The target is a GatB/YqeY domain-containing protein.

Target sequence: MSLKEKISADLKEAMKARDQVRVDTLRSALSAFSYKKLEAKPSGKNAEGDGAASEKSELSHEEELAVLQKQVKQRNDSIAEFTKANRAELVSKEVIERDILATYLPAQKSEAEVRELVKVIIDGLPAEGRNQGGAMKAVMPQLKGLADGNLVRQIVTDLLK

Starting binder sequence: SKGLSGEELAEEADDRLADFEVDMIKRPMPGQENVVMIVKRAMYMIYNTPPGDKEKIKRIIRNAIRQLEREIRKLGPGLAEITRKLIEDLRALL

A model of the two together, with the target as the first chain:
């Protein structure tokens, strides 16, 4: 079962249970899948596909994960901003939505696990690449979707000191 | 509606209406805005109906069917077919 199919089934159940926070969160995720499909498979600017075309334009599992990871990142960014603004009620809302989406992603790495991985990668870089940009470029392919981007950046900064 | 309680009728109607909305999110079609709004409003009205008020739930479903039948005349053939199927499914509950 694809993530799209799982989220669709869960959205239907949330609608029937009248769990509005979950409905809004999953509706947004499902819409993001649909939007991504249109971008990824325009096939000569034809926006009017038939049933056969839609089967050929399905997102891969990795594309589905990337869409959800972006949704989680957006909420983590909002959490950081609302925290700085002392808007605890908005932080709580964003945390709930983020946690709903996170249940569809593989297990996230802890801060300790991220720090260990980043240390190994930085230690393996040549001296001319041992800076914030070079380290992030080396680290992100292995941590994309498995850890918060702000956390990763902070750990890289800390370890480059 | 034969043999269905008001609660069962509401659940069966919600199921078909929710399927339709989910499908429209998964495969957006030109002109779907009004039929999606009719579907959302029907679910909202069922949600706000006391459990077991079968006659009110029936009226909500009938009104949704009537609105969808009017909208079908304005729809492209693909969306019209999907909407017609929803109408048939809802009518079968009554």
């Amino acid at each position: 079962m694809s993530l799209k199919e799982k989220i669709s089934a869960d959205l239907k159940e949330a609608m029937k249970a009248r769990d509005q926070v979950r409905v809004d969160t999953l509706r947004s995720a499902l819409s993001a899948f649909s939007y991504k499909k249109l971008e990824a498979k325009p096939s000569g600017k034809n926006a009017e596909g038939d049933g056969a075309a839609s089967e050929k334009s399905e997102l891969s599992h990795e594309e589905e994960l990337a869409v959800l990871q972006k949704q989680v990142k957006q909420r983590n960014d909002s959490i950081a901003e609302f925290t700085k603004a002392n808007r605890a009620e908005l932080v709580s809302k964003e945390v709930i939505e983020r946690d709903i989406l996170a249940t569809y992603l593989p297990a996230q790495k802890s801060e300790a696990e991220v720090r260990e991985l980043v240390k190994v990668i930085i230690d393996g870089l040549p001296a001319e690449g041992r800076n914030q940009g070079g380290a992030m470029k080396a680290v992100m392919p292995q941590l994309k979707g498995l850890a918060d981007g702000n956390l990763v950046r902070q750990i890289v900064t800390d370890l480059l000191k | 509606s034969k043999g269905l309680s008001g609660e069962e009728l509401a659940e069966e109607a919600d199921d078909r209406l929710a399927d339709f909305e989910v499908d429209m999110i998964k495969r957006p079609m030109p002109g779907q805005e009004n039929v999606v709004m009719i579907v959302k409003r029907a679910m909202y009205m069922i949600y706000n109906t006391p459990p077991g008020d079968k006659e009110k739930i029936k009226r909500i479903i009938r009104n949704a069917i009537r609105q969808l039948e009017r909208e079908i005349r304005k729809l492209g053939p693909g969306l019209a077919e999907i909407t017609r199927k929803l109408i048939e499914d809802l009518r079968a509950l009554l």

Every structure and every verdict on binding below came from computational prediction, and none was measured.

In the first trial, A18->E was a predicted loss for binding. Alanine 18, in the binder's first helix, had rested against target M15, and with glutamate there the binder could not be placed reliably. A longer, charged side chain was probably a poor partner for the nonpolar methionine. The starting design remained the current lead.

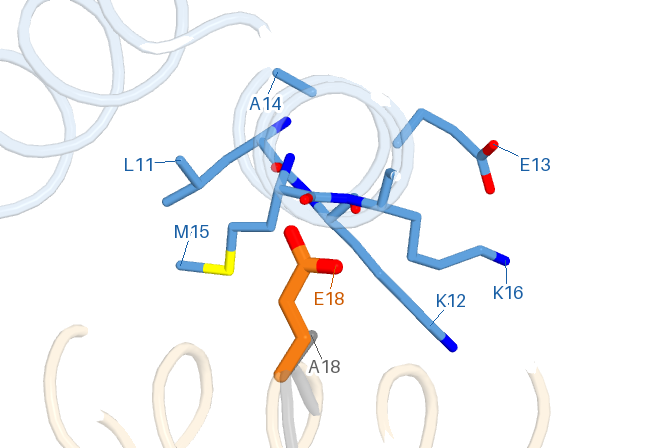
A18->E overlaid on the earlier pose near target K12, M15 and K16, with the old side chain gray, the new one orange and target residues blue. Each close-up shows one of several predicted models, with close polar atoms joined by dashes; a bond that most other predictions lack is treated as absent in the text.

For A18->W + D19->W, the model expected binding to fall. Binder A18 had touched target M15, while binder D19 had lain against target K12 and formed a salt bridge with it. The variant had no convincing bound arrangement. Tryptophan is bulky and cannot make a salt bridge, so crowding or the missing charge could have been responsible. Neither mutation was kept.

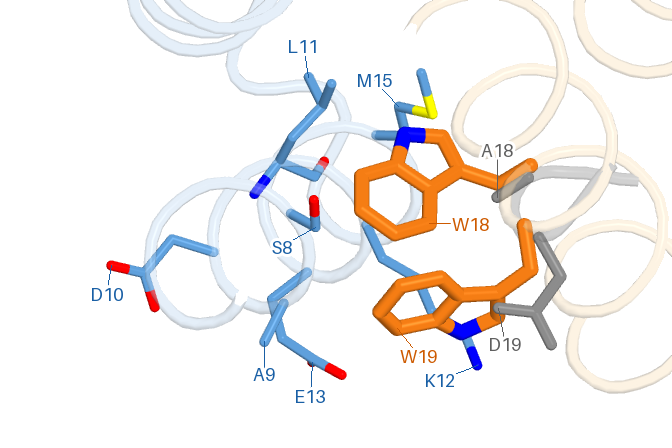
A18->W + D19->W superimposed on the earlier pose beside target S8, L11, K12 and M15.

Grafting K26->Y onto the current lead greatly improved its predicted grip on the target. The lysine, at the end of the binder's first helix, had offered only a backbone hydrogen bond to target S34. Tyrosine kept that bond, nestled against target K4, L30, F33, S34 and K37, and hydrogen bonded to target E58. Nearby, binder V22 gained contact with target K12, although binder I25 lost its backbone bond to target S34 and binder R27 came near the like charges of target K4 and K37.

The site appeared to suit tyrosine because a ring can cover leucine, phenylalanine and the carbon stems of lysines, while a hydroxyl can pair with a carboxylate. This variant became the current lead.

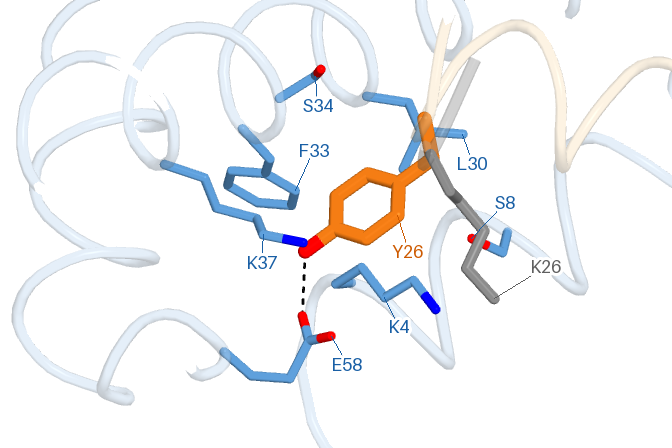
K26->Y among target K4, L30, F33, S34, K37 and E58.

Y26->N was a loss for binding in the prediction. Asparagine still touched target K4 and found a hydrogen bond to target S8, but gave up the tyrosine's contacts with target L30, F33, S34, K37 and E58. Binder I25 and P28 re-engaged target S34, without making up the difference. A small polar group evidently could not stand in for the ring, and Y26 stayed.

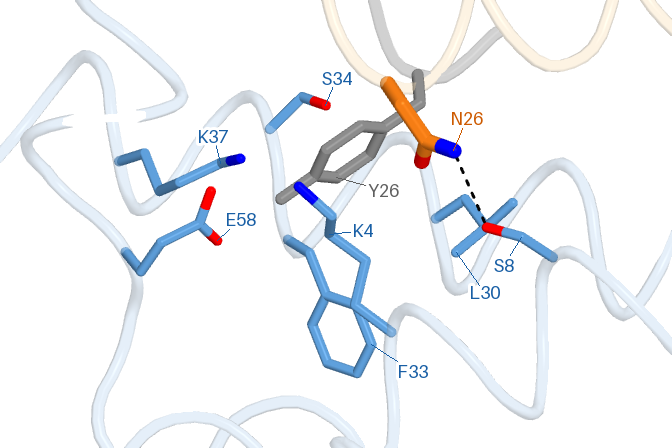
Y26->N with target K4, S8, L30, F33 and E58.

For A18->D, the model expected binding to fall sharply. Where the binder's alanine had met target M15, aspartate left no dependable docking arrangement. It is shorter than glutamate, so the two results together suggested that this spot disliked an acidic group of either length. Aspartate is also a poor helix former. Alanine was retained.

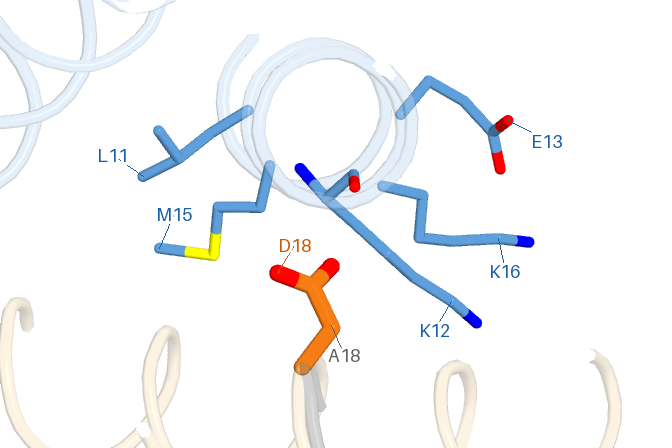
A18->D overlaid on the earlier pose near target K12, M15 and K16.

Adding A18->E + I25->L to the current lead greatly loosened its predicted grip. Binder A18 had contacted target M15, and binder I25, further along the same helix, had leaned on target R27 and L30. No trustworthy complex emerged. Glutamate 18 had already been unfavorable alone, so this trial could say little about the leucine. Both were discarded.

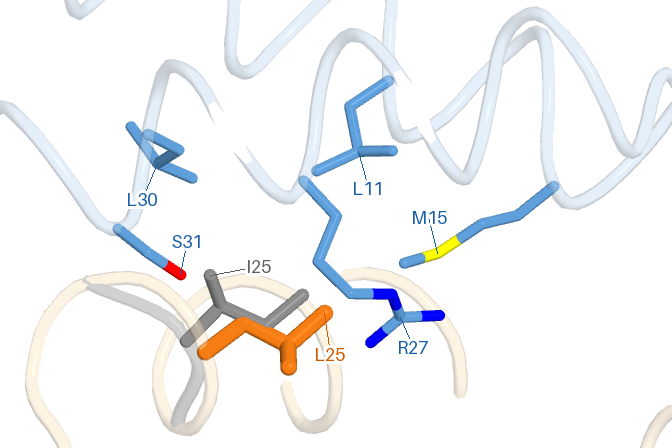
I25->L, from the A18->E + I25->L variant, superimposed on the earlier pose beside target R27, L30 and S31.

I25->L + M43->R was a large predicted loss for binding. In the current lead, binder I25 sat against target R27 and L30, while M43, in the binder's second helix, touched target M15 and made a backbone hydrogen bond to target R18. The variant's placement was uncertain. Arginine would bring positive charge toward an already basic stretch of the target, but its effect could not be separated from the leucine's. The current lead stood.

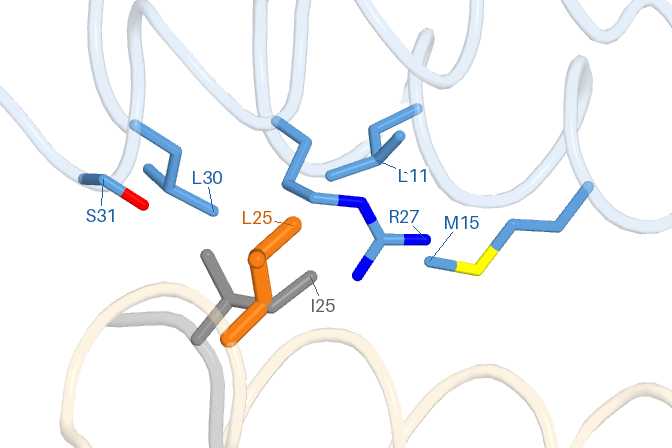
I25->L, from the I25->L + M43->R variant, overlaid on the earlier pose near target L11, R27 and L30.

For A18->V, the model expected binding to hold. Valine preserved the alanine's contact with target M15 and also reached target K12. Meanwhile, binder D15 lost its salt bridge to target K12, binder Y26 its packing against target S34, and binder M43 its backbone bond to target R18. A modest nonpolar side chain seemed acceptable here, with the added contact perhaps offset by those losses. A18 stayed.

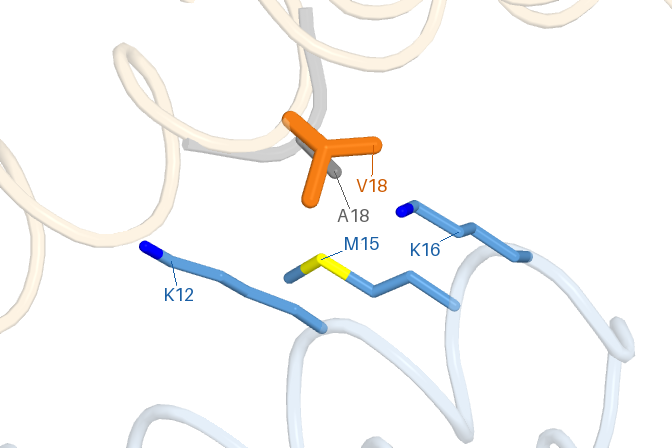
A18->V beside target K12, M15 and K16.

Introducing Y47->F improved the current lead's predicted grip. Both rings, projecting from the binder's second helix, lay against R18 in a target loop, and no other contact changed, so the contacts did not explain the gain. Aromatic faces pair well with arginine, and the tyrosine hydroxyl may simply have lacked a useful partner. F47 was carried forward.

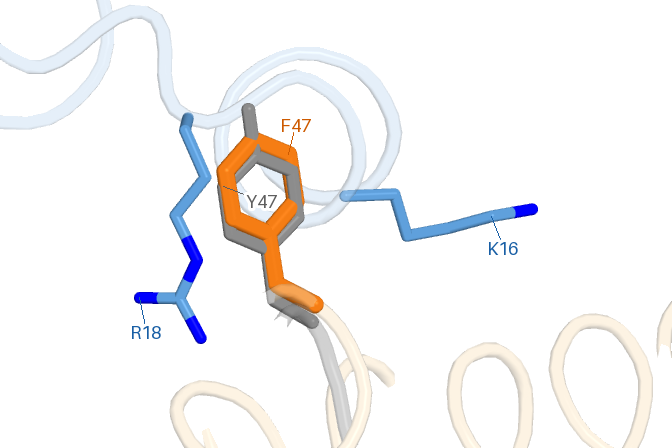
Y47->F near target K16 and R18.

I25->L by itself was a large loss for predicted binding. Isoleucine had fitted against target R27 and L30, whereas the leucine variant gave no credible bound structure. The two side chains are isomers, but isoleucine branches closer to the backbone, so shape probably mattered more than hydrophobicity. This mutation might also have accounted for much of the decline in the earlier pairs containing it. I25 remained.

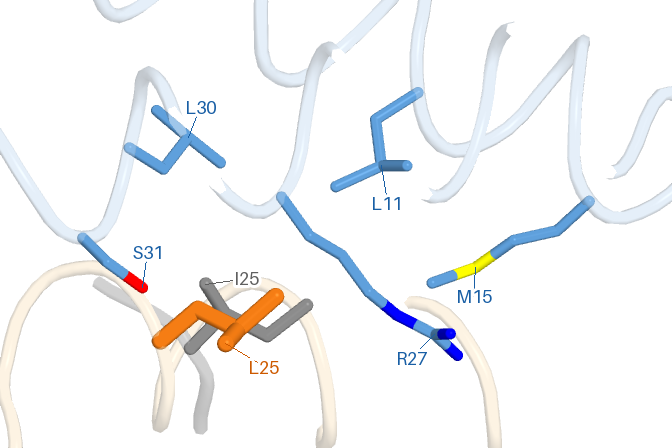
I25->L with target L11, M15, R27, L30 and S31.

For D14->F + F47->Y, the model expected binding to stay about level. Aspartate 14, in the binder's first helix, had only grazed target K16, while phenylalanine lay against target M15 and K16. The ring at binder position 47 still met target R18. Binder I25 gained contact with target S31, but binder E11 lost its salt bridge to target K16, and binder A18 and V22 lost touch with target M15 and K12, respectively. F14 may have compensated for undoing the earlier gain at 47, though it was never tried alone. The pair was not adopted.

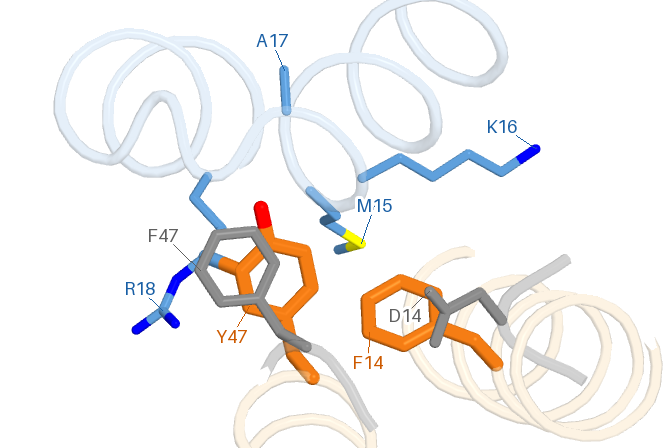
D14->F + F47->Y beside target M15, K16, A17 and R18.

Grafting D15->E + E21->H onto the current lead greatly weakened its modelled hold on the target. In the binder's first helix, D15 had formed salt bridges with target K12 and K16, and E21 had touched target M15 and paired with target R27. The variant could not be positioned with confidence. Glutamate keeps aspartate's charge but extends its reach, while histidine replaces a flexible acid with a ring. Either could have spoiled the fit, and both were dropped.

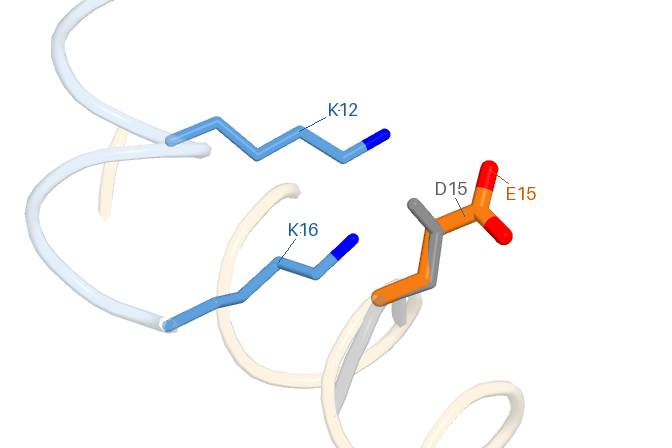
D15->E, from the D15->E + E21->H variant, superimposed on the earlier pose near target K12 and K16.

E21->Q + V22->I was a predicted gain for binding. Glutamine stayed against target M15 but surrendered the glutamate's salt bridge to target R27, and binder K40 no longer sat near that arginine's like charge. Isoleucine covered the same target residues as valine: S8, L11, K12 and M15. A neutral amide might have been easier to bury beside methionine, or the extra carbon might have filled the space better, and this trial could not distinguish the two. The double mutant became the current lead.

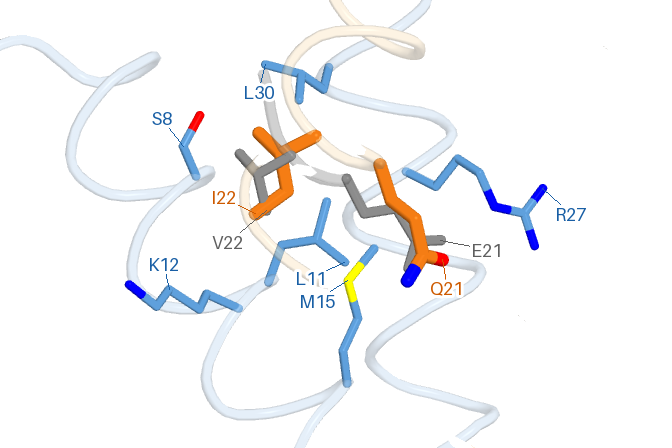
E21->Q + V22->I among target S8, L11, K12, M15, R27 and L30.

For R27->K, the model expected little change in binding. The binder's R27, in the loop after its first helix, had formed a salt bridge with target E58 while lying near the positive target K4 and K37. Lysine made no lasting contact with the target. Attraction and repulsion disappeared together and may have roughly cancelled. The arginine was kept.

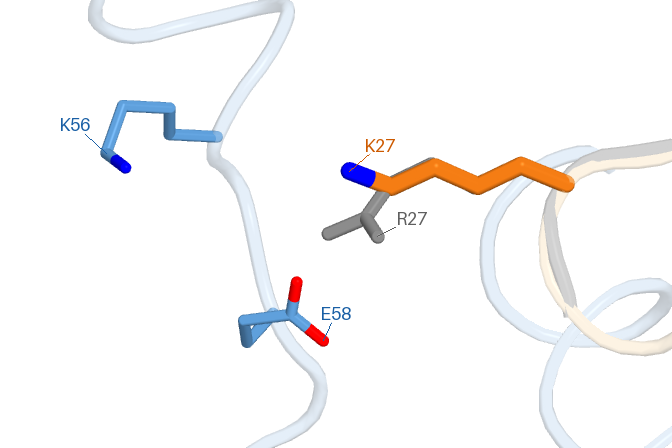
R27->K near target K56 and E58.

Placing I25->L + P28->G on the current lead loosened its predicted grip. This time leucine was modelled against target R27 and L30, just as isoleucine had been. The binder's loop proline had merely brushed target S34, and glycine made no stable contact. Binder R27 drew away from target K4, K37 and E58, and binder K40 again approached target R27. Leucine's shape or a floppier loop could have contributed, but the contacts did not settle which. Neither mutation was retained.

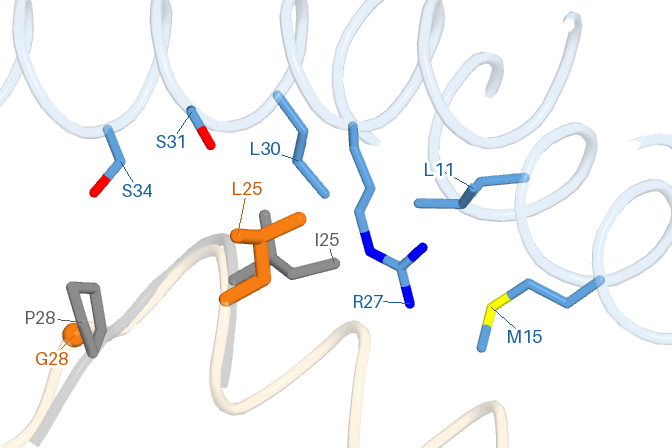
I25->L + P28->G with target R27, L30, S31 and S34.

R27->E was predicted to be binding-neutral. Reversing the charge in the binder's loop exchanged a salt bridge to target E58 for one to target K37, and left E58 as the like-charged neighbor. Binder K40 also came near target R27. With both signs of charge on this part of the target, arginine, lysine and glutamate seemed about equally suitable. The current lead was unchanged.

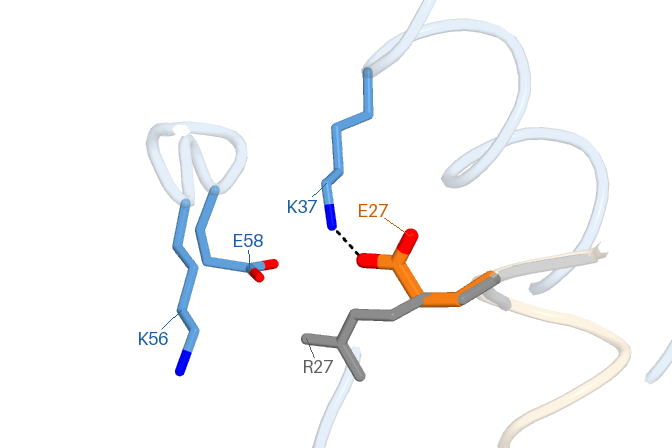
R27->E beside target K37, K56 and E58.

For I22->L, the model expected binding to drop steeply. Leucine still met target L11 and K12 but lost the isoleucine's contacts with target S8 and M15. Binder D19 also stopped resting on target K12, while binder K40 neared target R27 and binder R27 moved away from target K4. Valine and isoleucine both branch at the beta carbon, and moving that branch outward apparently left the patch poorly covered. I22 stayed.

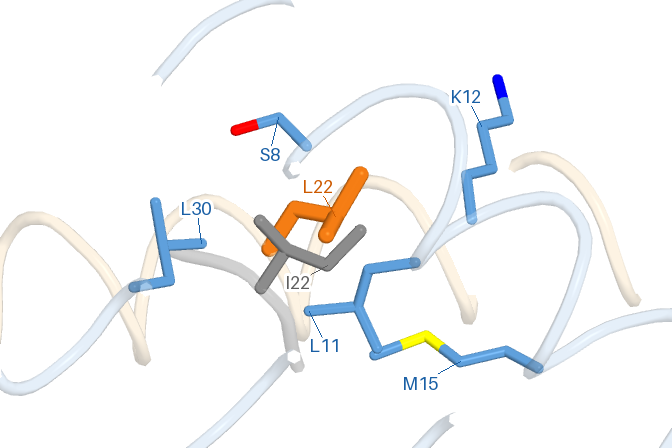
I22->L among target S8, L11, K12, M15 and L30.

Grafting I22->V onto the current lead left its predicted grip essentially unchanged. Valine matched isoleucine's contacts with target S8, L11, K12 and M15. Binder D14 gained a salt bridge to target R18, while binder D15 and K40 approached like charges on target E13 and R27, respectively. Since Q21 was still present, the result suggested that E21->Q had supplied most of the earlier pair's gain. Isoleucine was retained.

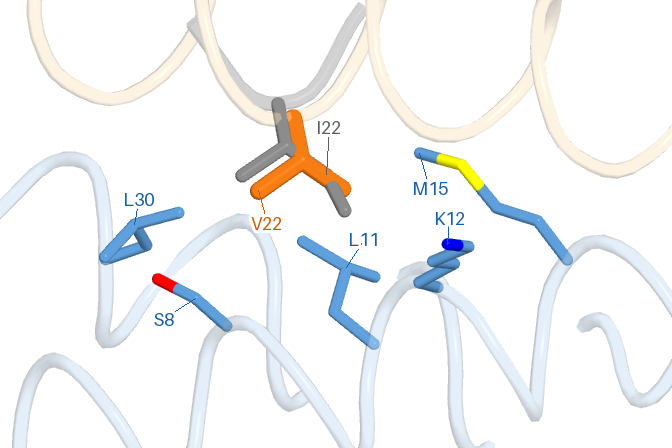
I22->V with target S8, L11, K12, M15 and L30.

The best design overall carried E21->Q + V22->I + K26->Y + Y47->F. It had a confidently modelled interface and was predicted to bind far better than the starting design.

Final binder sequence: SKGLSGEELAEEADDRLADFQIDMIYRPMPGQENVVMIVKRAMYMIFNTPPGDKEKIKRIIRNAIRQLEREIRKLGPGLAEITRKLIEDLRALL

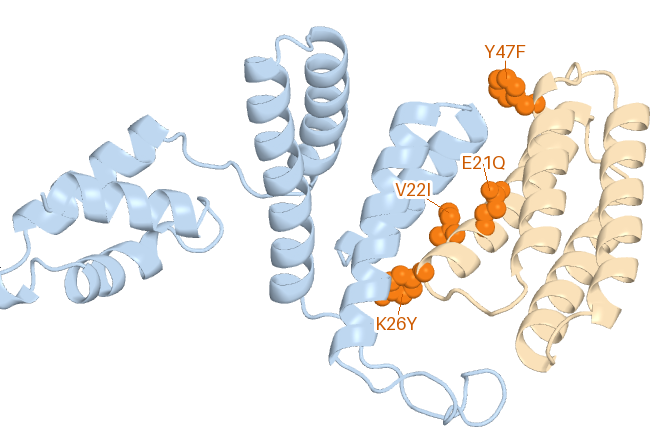
The whole final complex, with the target pale blue, the binder pale orange and the side chains that differ from the start shown as orange spheres.

Taken together, the predictions favored a binder whose first helix laid well-shaped nonpolar side chains along the target. The largest gain came from tyrosine at binder position 26, which covered target L30 and F33 and hydrogen bonded to target E58. Position 22 favored a beta-branched residue, isoleucine or valine, against target L11 and M15, and position 25 favored isoleucine against target R27 and L30. Beside target M15, binder position 18 accepted alanine or valine, and position 21 appeared to prefer glutamine to glutamate. On the second helix, phenylalanine at 47 was the preferred partner for target R18.

The favored design also kept binder E11, D15 and D19 paired with target K12 and K16, and binder M43 against target M15 and K16, although none of these was tested alone. Binder position 27 tolerated either charge. The predictions argued against acids at binder position 18, the tryptophan pair at 18 and 19, asparagine at 26, and leucine at 22 or 25, where even an isomer of the favored residue could be costly.